The target is a protein-tyrosine-phosphatase from Actinomycetes.

Target sequence: MRPALHVIAWHGPGRLATMAHPRGGDRLAADLAGLATAGVDVLVSALTPGEQRRLGLTEAPAAARAAGIRYVPHPVPDRGVPDDAVALGVRLAAHVRAGRFVVTQCFAGIGRSTLLAGVTLVMLGVEPERALAMVAEARGLPVPDNETQRRWLHDFALQHGGFATATHPH

Starting minibinder sequence: SSEEDARADRADKARIRELKREAAVVVRALMSPRGEEDAPRLMREIDDIFDEVYDTQEGIDERARRRAQ

The predicted pose of the binder on its target:
């Protein structure tokens, strides 16, 4: 049975959700096929290579492709923050604006996946505190994992949130 | 061999650096006022670049795993 998709209340085109990792090993292909049936177009994984191995997820890229899902690995240390987040955010926001269903995942779907979803929402023009509130409401519990991650998203938005936002008052 | 692995790792790391430089150009184009007109093409280009980055990194990681065993 595939992981629960915590669909974020985004009101533009496309969809965005967070989720925990799928089951590994011989159940992985079925879980990813279940995501495809649910309409998932893009799956972004924050898991590190070590986590992928320990969880039996080393075949996730191939299994996602077999199900018709674009697999985007973007490893983030557990309880950490992403690097290269501007390029990722621009990429994911473009997918959402094109009407696609983007899902970000980590271990539990709370910390790192929230940051990747938050980066996407910021690039779509959502203020960071509102983005975190939207993710938390969808997830049904407080997100992300820690204050360092929360502060990081605010700093990210301050420096880069102008992509989708008008910067000219006139 | 260890020497073959080191040579392959250096080549892969150099390729990743090159790909990331290319990606920066595409990201700047997507962020520009004209990026909306070319968004589908630029999106495909950036997806293709990062597909190769992650495939190249997988080769580095697989060699490291073999050495650790």
């Amino acid at each position: 049975m595939r992981p629960a998709l915590h669909v974020i209340a985004w009101h533009g085109p496309g969809r965005l959700a967070t989720m925990a990792h799928p089951r590994g090993g011989d159940r992985l292909a079925a879980d990813l096929a279940g995501l495809a049936t649910a309409g998932v177009d893009v799956l972004v994984s924050a898991l590190t290579p070590g986590e992928q191995r320990r969880l039996g997820l080393t075949e996730a890229p191939a299994a996602a492709r077999a199900a018709g899902i674009r697999y985007v690995p973007h490893p983030v240390p557990d309880r950490g923050v992403p690097d290269d987040a501007v390029a990722l955010g621009v990429r994911l926001a473009a997918h959402v604006r094109a009407g696609r269903f983007v899902v970000t995942q980590c271990f539990a779907g709370i910390g790192r996946s929230t940051l990747l979803a938050g980066v996407t929402l910021v690039m779509l023009g959502v203020e960071p505190e509102r983005a975190l509130a939207m993710v938390a409401e969808a997830r049904g519990l407080p997100v992300p994992d820690n204050e360092t991650q929360r502060r990081w998203l605010h700093d990210f938005a301050l420096q880069h949130g102008g992509f989708a936002t008008a910067t000219h008052p006139h | 061999s260890s020497e073959e692995d080191a040579r392959a790792d250096r080549a892969d790391k150099a390729r990743i650096r090159e790909l990331k430089r290319e990606a920066a150009v595409v990201v700047r184009a997507l962020m520009s006022p004209r990026g909306e007109e070319d968004a589908p093409r630029l999106m495909r280009e950036i997806d293709d670049i990062f597909d190769e980055v992650y495939d190249t990194q997988e080769g580095i990681d697989e060699r490291a795993r073999r050495r650790a065993q």

All structures and binding outcomes described here come from computation, not from measurement.

## Design 1: I46V/D47T/R65Y

The starting binder is the reference until a design improves on it. On its second helix, Ile46 packs against target Arg91, and Arg65 lies against target Arg53. Binder Asp47 forms salt bridges with target Arg70 and Arg91 and a hydrogen bond to His95.

The variant's affinity probably sinks below that of the reference. No reliable bound structure emerges. Losing the charge that pairs with two arginines is a plausible cause, but the three substitutions cannot be separated.

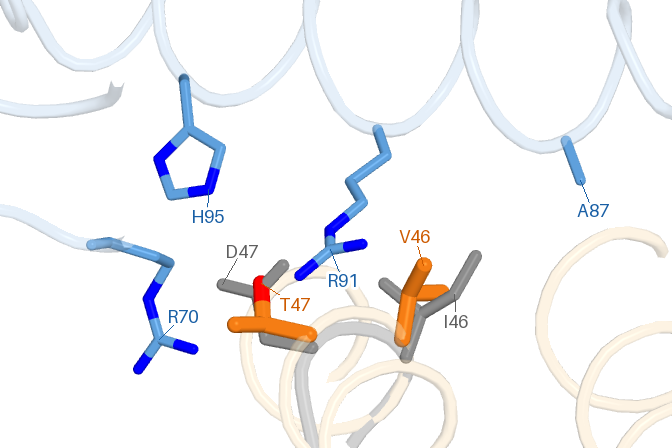
D47T and I46V overlaid on the reference pose, with old side chains gray, new ones orange, and target Arg70, Ala87, Arg91 and His95 blue. These views use one predicted model apiece and draw its polar contacts as dashes; the text goes by what most predictions agree on, which may be fewer bonds.

## Design 2: Y54R

Binder Tyr54, on helix 2, rests on Pro73 in a target loop. Computationally, the binder carrying Y54R binds far less favorably than the reference. Its placement on the target is uncertain, but a new positive charge probably suits a surface bearing Arg70 and Arg91 poorly.

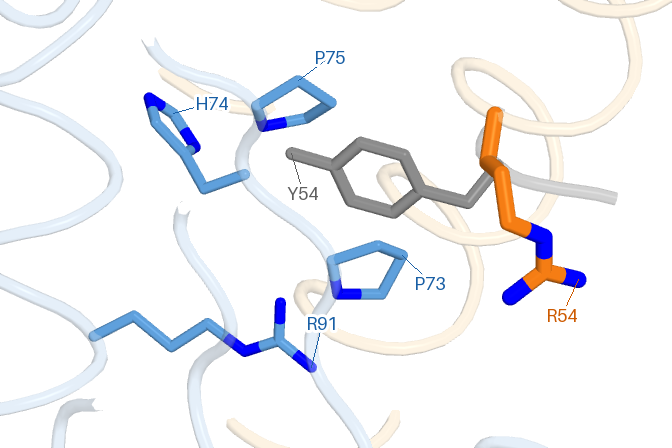
Y54R beside target Pro73, His74, Pro75 and Arg91.

## Design 3: V27I/I46F/R65D

Binder Val27, on helix 1, touches target Ala87 and Val90, while binder Ile46 and Arg65 meet target Arg91 and Arg53, respectively. In predicted binding, the advantage goes to the reference by a wide margin.

The model cannot settle on a complex. Larger side chains at 27 and 46 may crowd the target helix, though no one substitution can be blamed.

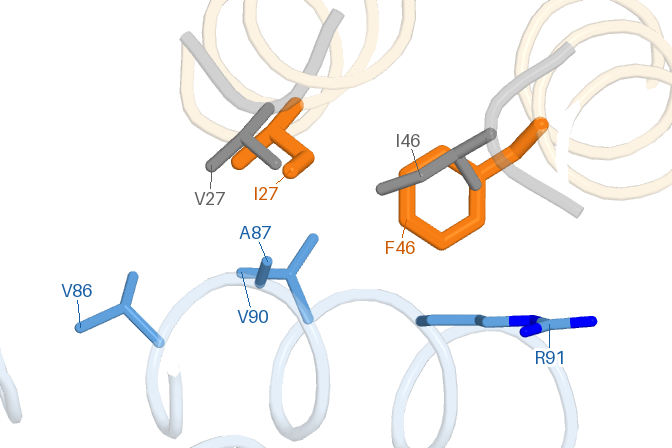
V27I and I46F with target Val86, Ala87, Val90 and Arg91.

## Design 4: R65I

One substitution is made to the binder: R65I, replacing an arginine that sits against the like-charged target Arg53. The predicted outcome for binding is essentially no change.

Ile65 still touches Arg53. Removing the apparent repulsion seems insufficient to help, and the reference keeps Arg65.

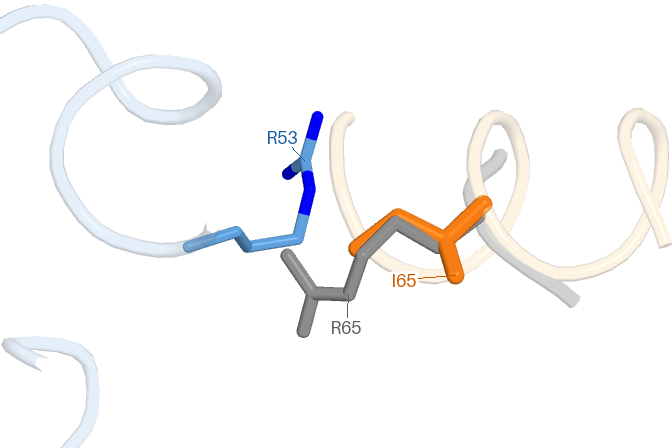
R65I next to target Arg53.

## Design 5: F50W

Binder Phe50, on helix 2, lies over target Ala87. The F50W variant's predicted affinity falls below that of the reference. No dependable pose is found. A small alanine lets a ring approach the target helix closely, and the larger indole may not fit the same space.

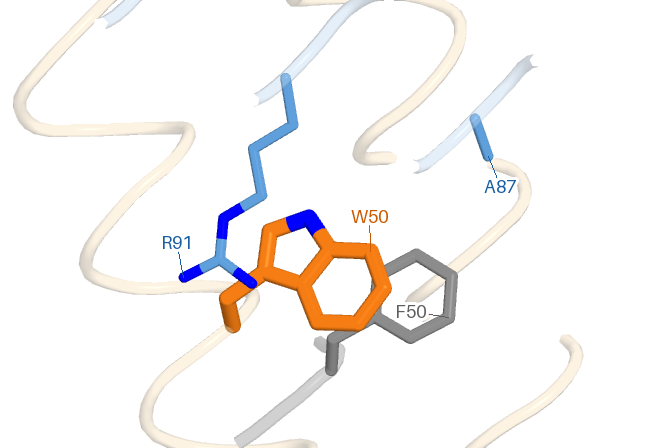
F50W with target Ala87 and Arg91.

## Design 6: M43Y/D47Q/D51E

Binder Met43, on helix 2, contacts target Ala94 and His95. Binder Asp47 pairs with target Arg70 and Arg91, and binder Asp51 also pairs with Arg70. In the computation, this design binds much less favorably than the reference.

Its contacts cannot be assigned with confidence. Lost charge at 47, added bulk at 43 and a longer acid at 51 could each contribute.

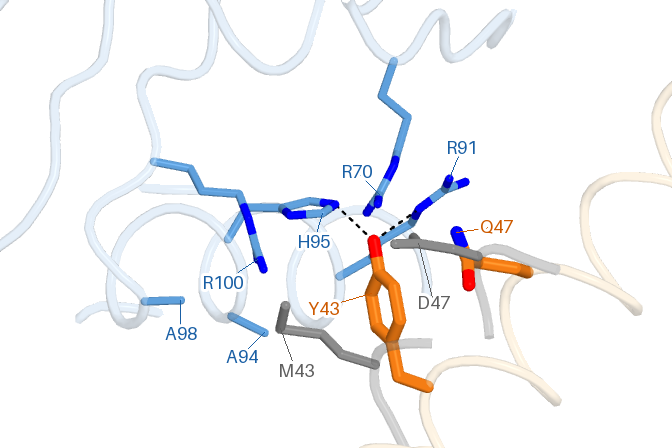
D47Q and M43Y among target Arg70, Arg91, Ala94 and His95.

## Design 7: M43L/D47A/D48P

Binder Met43 sits on target Ala94 and His95, and binder Asp47 bridges target Arg70 and Arg91. Its neighbor Asp48 has no lasting contact with the target. Between this variant and the reference, predicted binding strongly favors the reference.

No trustworthy complex is obtained. Alanine cannot form the salt bridges, and proline may distort helix 2, so the result says little about leucine at 43.

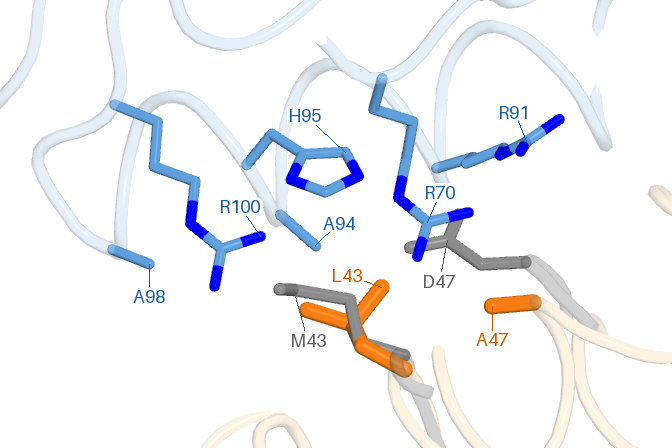
M43L and D47A overlaid on the reference pose near target Arg70, Arg91, Ala94 and His95.

## Design 8: M43A/F50Q/R65Y

Three binder residues are replaced: Met43, which touches target Ala94 and His95; Phe50, which touches Ala87; and Arg65, which touches Arg53. The expected outcome for binding is a decline.

The bound arrangement is unresolved. Both M43A and F50Q remove nonpolar surface that faces the target helix, which may account for the loss.

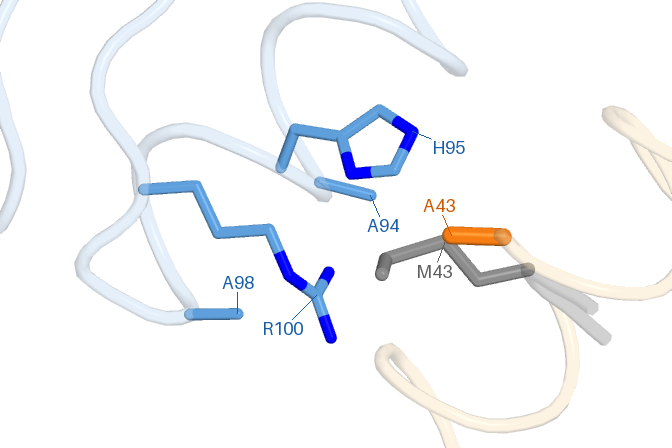
M43A with target Ala94, His95, Ala98 and Arg100.

## Design 9: D47Y

Binder Asp47, the partner of target Arg70, Arg91 and His95, is changed on its own. The D47Y variant's affinity is predicted to sink far below that of the reference.

There is no reliable pose to inspect, but a bulky neutral ring cannot replace a carboxylate between two arginines. This fits the losses in the designs carrying threonine, glutamine or alanine here.

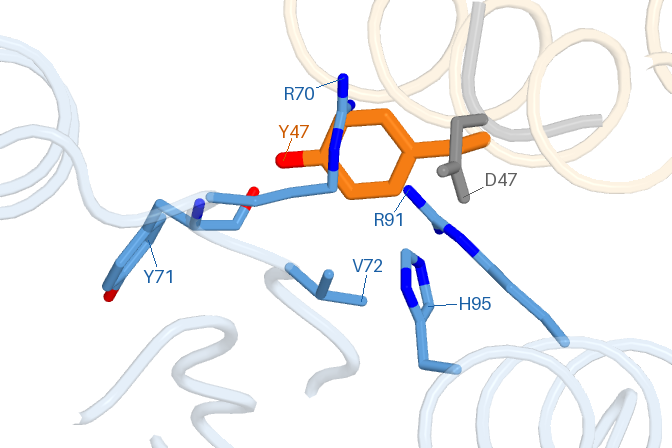
D47Y overlaid on the reference pose, with target Arg70, Val72, Arg91 and His95.

## Design 10: R65G

This substitution removes the binder side chain that lies against target Arg53. Computationally, the binder carrying R65G binds comparably to the reference, which is retained.

Gly65 makes no consistent target contact. The arginine apparently contributes little overall, perhaps because repulsion cancels what its packing provides.

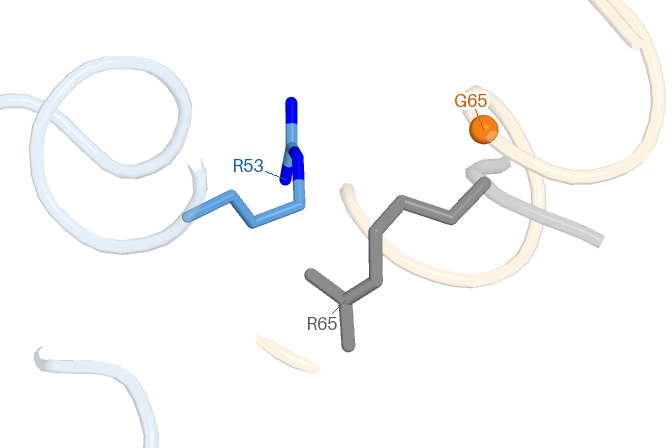
R65G opposite target Arg53.

## Design 11: F50L

Leucine replaces binder Phe50, whose ring covers target Ala87. For F50L versus the reference, the reference has a large advantage in modelled binding.

The variant cannot be placed with confidence. Since tryptophan also loses, hydrophobicity alone seems insufficient, and the size and flat shape of phenylalanine probably matter.

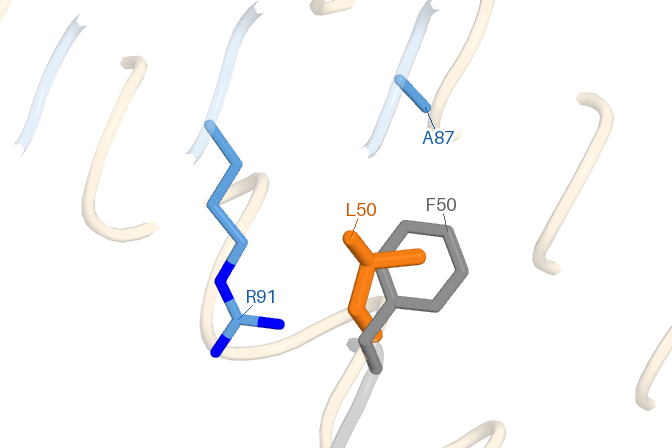
F50L beside target Ala87 and Arg91.

## Design 12: R65Y

A single change is made to the binder: R65Y, at the arginine facing target Arg53. The predicted outcome for binding is a large improvement, and this design becomes the reference.

Tyr65 packs against Arg53, while binder Asp47 stops packing against target Arg91 but keeps the salt bridge. Isoleucine and glycine also remove the charge without benefit, so the gain probably comes from tyrosine itself, whose ring is well suited to lying against an arginine. Designs 1 and 8 also carry R65Y, which suggests that their other substitutions outweigh it.

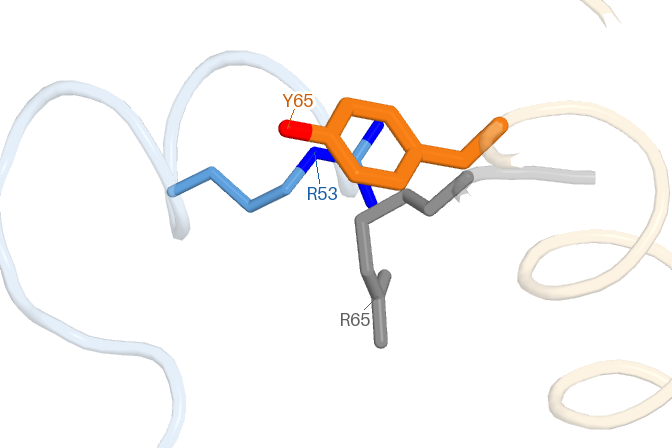
R65Y alongside target Arg53.

## Design 13: K20Y

Binder Lys20, on helix 1, forms a salt bridge with Asp84 in a target loop. The K20Y variant's computed affinity drops far below that of the new reference. No convincing complex results. Tyrosine cannot supply the positive charge, and that pairing may help hold helix 1 in place.

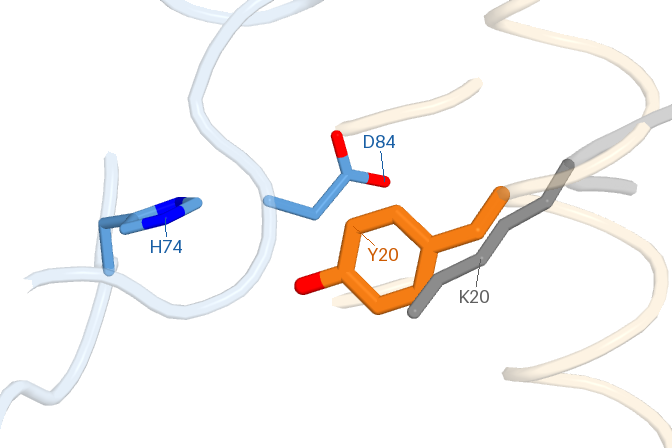
K20Y with target His74 and Asp84.

## Design 14: D61E

Binder Asp61, toward the end of helix 2, only grazes target Pro49. In the model, the binder carrying D61E binds less favorably than the reference.

Glu61 packs against Pro49 and gains a salt bridge with target Arg53. These apparently useful contacts do not explain the decline.

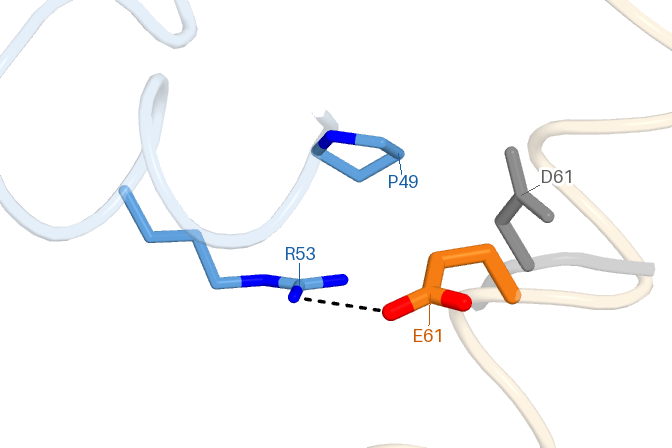
D61E near target Pro49 and Arg53.

## Design 15: D51Q

A neutral amide replaces binder Asp51, which forms a salt bridge with target Arg70. Comparing D51Q with the reference, the predicted binding advantage lies heavily with the reference.

Gln51 has no stable target contact, and binder Asp47 loses its hydrogen bond to target His95. The acid at 51 therefore seems to support the surrounding polar network as well as its own pairing.

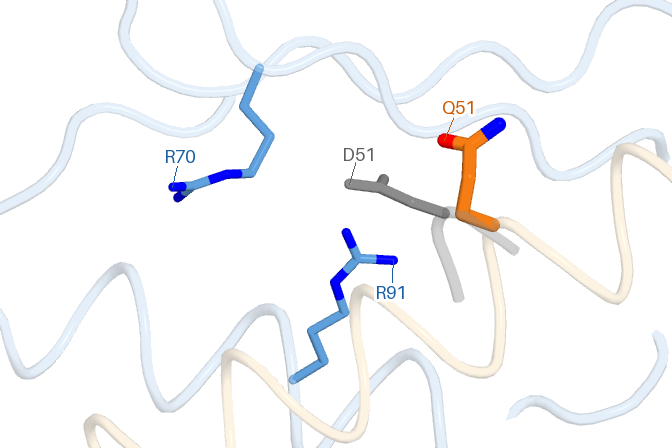
D51Q with target Arg70 and Arg91.

## Design 16: F50W

The F50W substitution is now made in the binder carrying Tyr65, where Phe50 touches target Ala87 and Arg91. The computed outcome for binding is a steep decline.

As in design 5, the pose is uncertain. A loss in both backgrounds supports the idea that tryptophan is too large for this site.

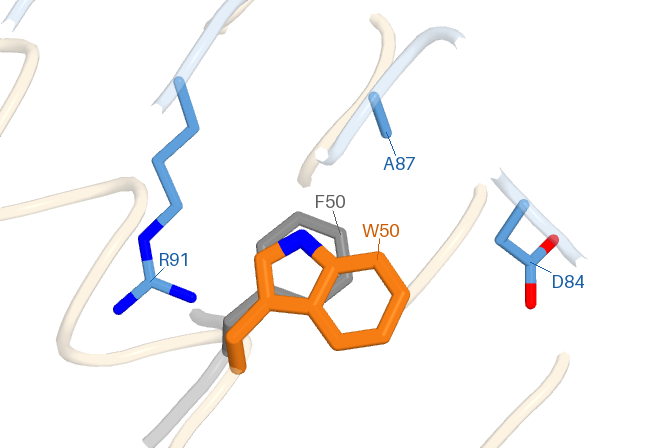
F50W among target Asp84, Ala87 and Arg91.

## Design 17: D47E

Binder Asp47 pairs with target Arg70 and Arg91 and hydrogen-bonds to His95. The D47E variant's affinity is predicted to rise above that of the reference, so D47E/R65Y becomes the reference.

Glu47 keeps these interactions and also packs against His95. Elsewhere, binder Met43 reaches target Arg91, binder Tyr54 gains contact with target Val72 and a hydrogen bond to Arg91, and binder Phe50 leaves target Ala87. The extra methylene probably lets helix 2 settle differently while preserving the charge.

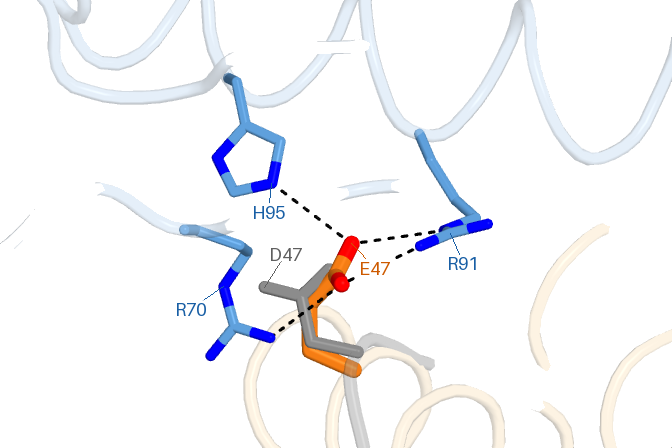
D47E with target Arg70, Arg91 and His95.

## Design 18: L30V

Binder Leu30, on helix 1, packs against target Val90. Computationally, the L30V binder fares far worse in binding than the reference.

The shorter Val30 hardly reaches Val90, and binder Met43 loses contact with target His95. Binder Phe50 regains target Ala87, and binder Glu58 forms a salt bridge with the target's own Arg65. These gains apparently cannot make up for the weakened nonpolar packing.

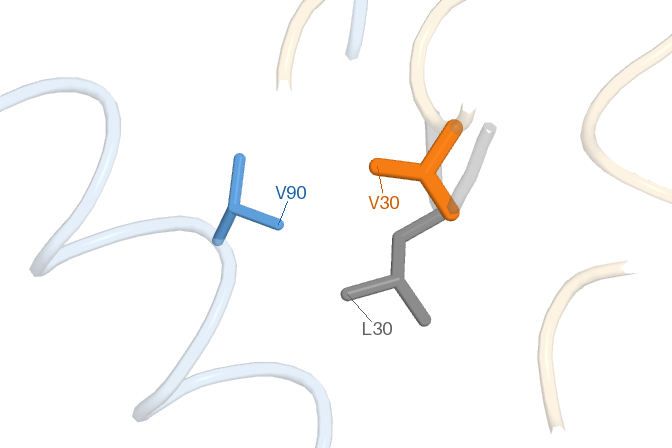
L30V facing target Val90.

## Design 19: M43L/I46L/Y54A

Binder Met43 touches target Arg91, Ala94 and His95, and binder Ile46 touches Arg91. Binder Tyr54 covers target Val72 and Pro73 and hydrogen-bonds to Arg91. In predicted binding, the advantage goes to the variant, which becomes the reference.

Leu43 keeps Ala94 and His95, Leu46 keeps Arg91, and Ala54 touches only Pro73. Binder Phe50 returns to target Ala87. Leucine and alanine both favor helices and may improve the fit of helix 2, but none of the three substitutions can be credited alone. Tyrosine is dispensable at 54 in this combination, which suggests that the loss with Y54R owes much to the arginine.

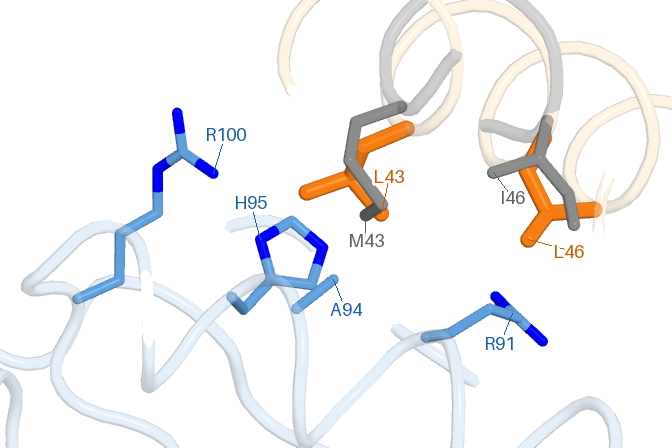
M43L and I46L with target Arg91, Ala94, His95 and Arg100.

## The resulting binder

The best design is design 19, which carries M43L/I46L/D47E/Y54A/R65Y relative to the start. It is predicted to bind far better than the starting binder, and its interface is modelled with confidence.

Final sequence: SSEEDARADRADKARIRELKREAAVVVRALMSPRGEEDAPRLLRELEDIFDEVADTQEGIDERAYRRAQ

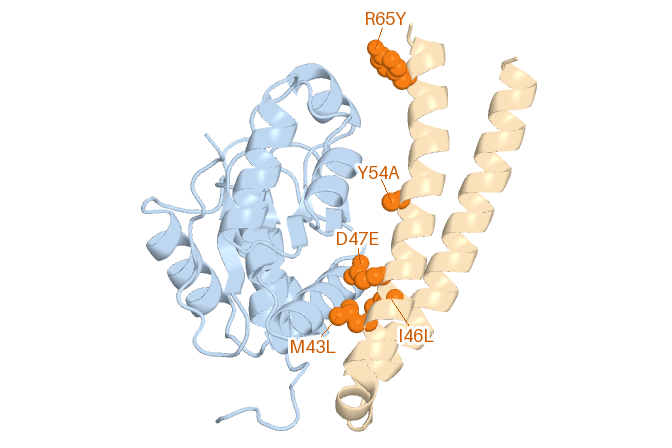
The whole final complex, with the target pale blue, the binder pale orange and the side chains that differ from the start as orange spheres.

## What the target wants from a binder

The predictions favor acids at binder positions 47 and 51. Glutamate does best at 47, where it engages target Arg70, Arg91 and His95, and Asp51 gives Arg70 a second partner. On helix 1, binder Lys20 supplies the positive charge for target Asp84.

Around these charges, the predictions favor closely fitted nonpolar side chains. Binder Val27, Leu30 and Met31 surround target Val90, with Met31 also reaching target Phe163, although only Leu30 is tested alone. Binder Phe50 covers target Ala87 and Arg91. Leucines at 43 and 46 and alanine at 54 are favored as a set. At 65, tyrosine against target Arg53 gives a large predicted gain that simply removing the positive charge does not.

The predictions argue against neutral residues at binder positions 20, 47 and 51, arginine at 54, shortening Leu30, and replacing Phe50 with either tryptophan or leucine. They also prefer aspartate to glutamate at 61, so an extra modelled salt bridge is not by itself a reason to keep a substitution.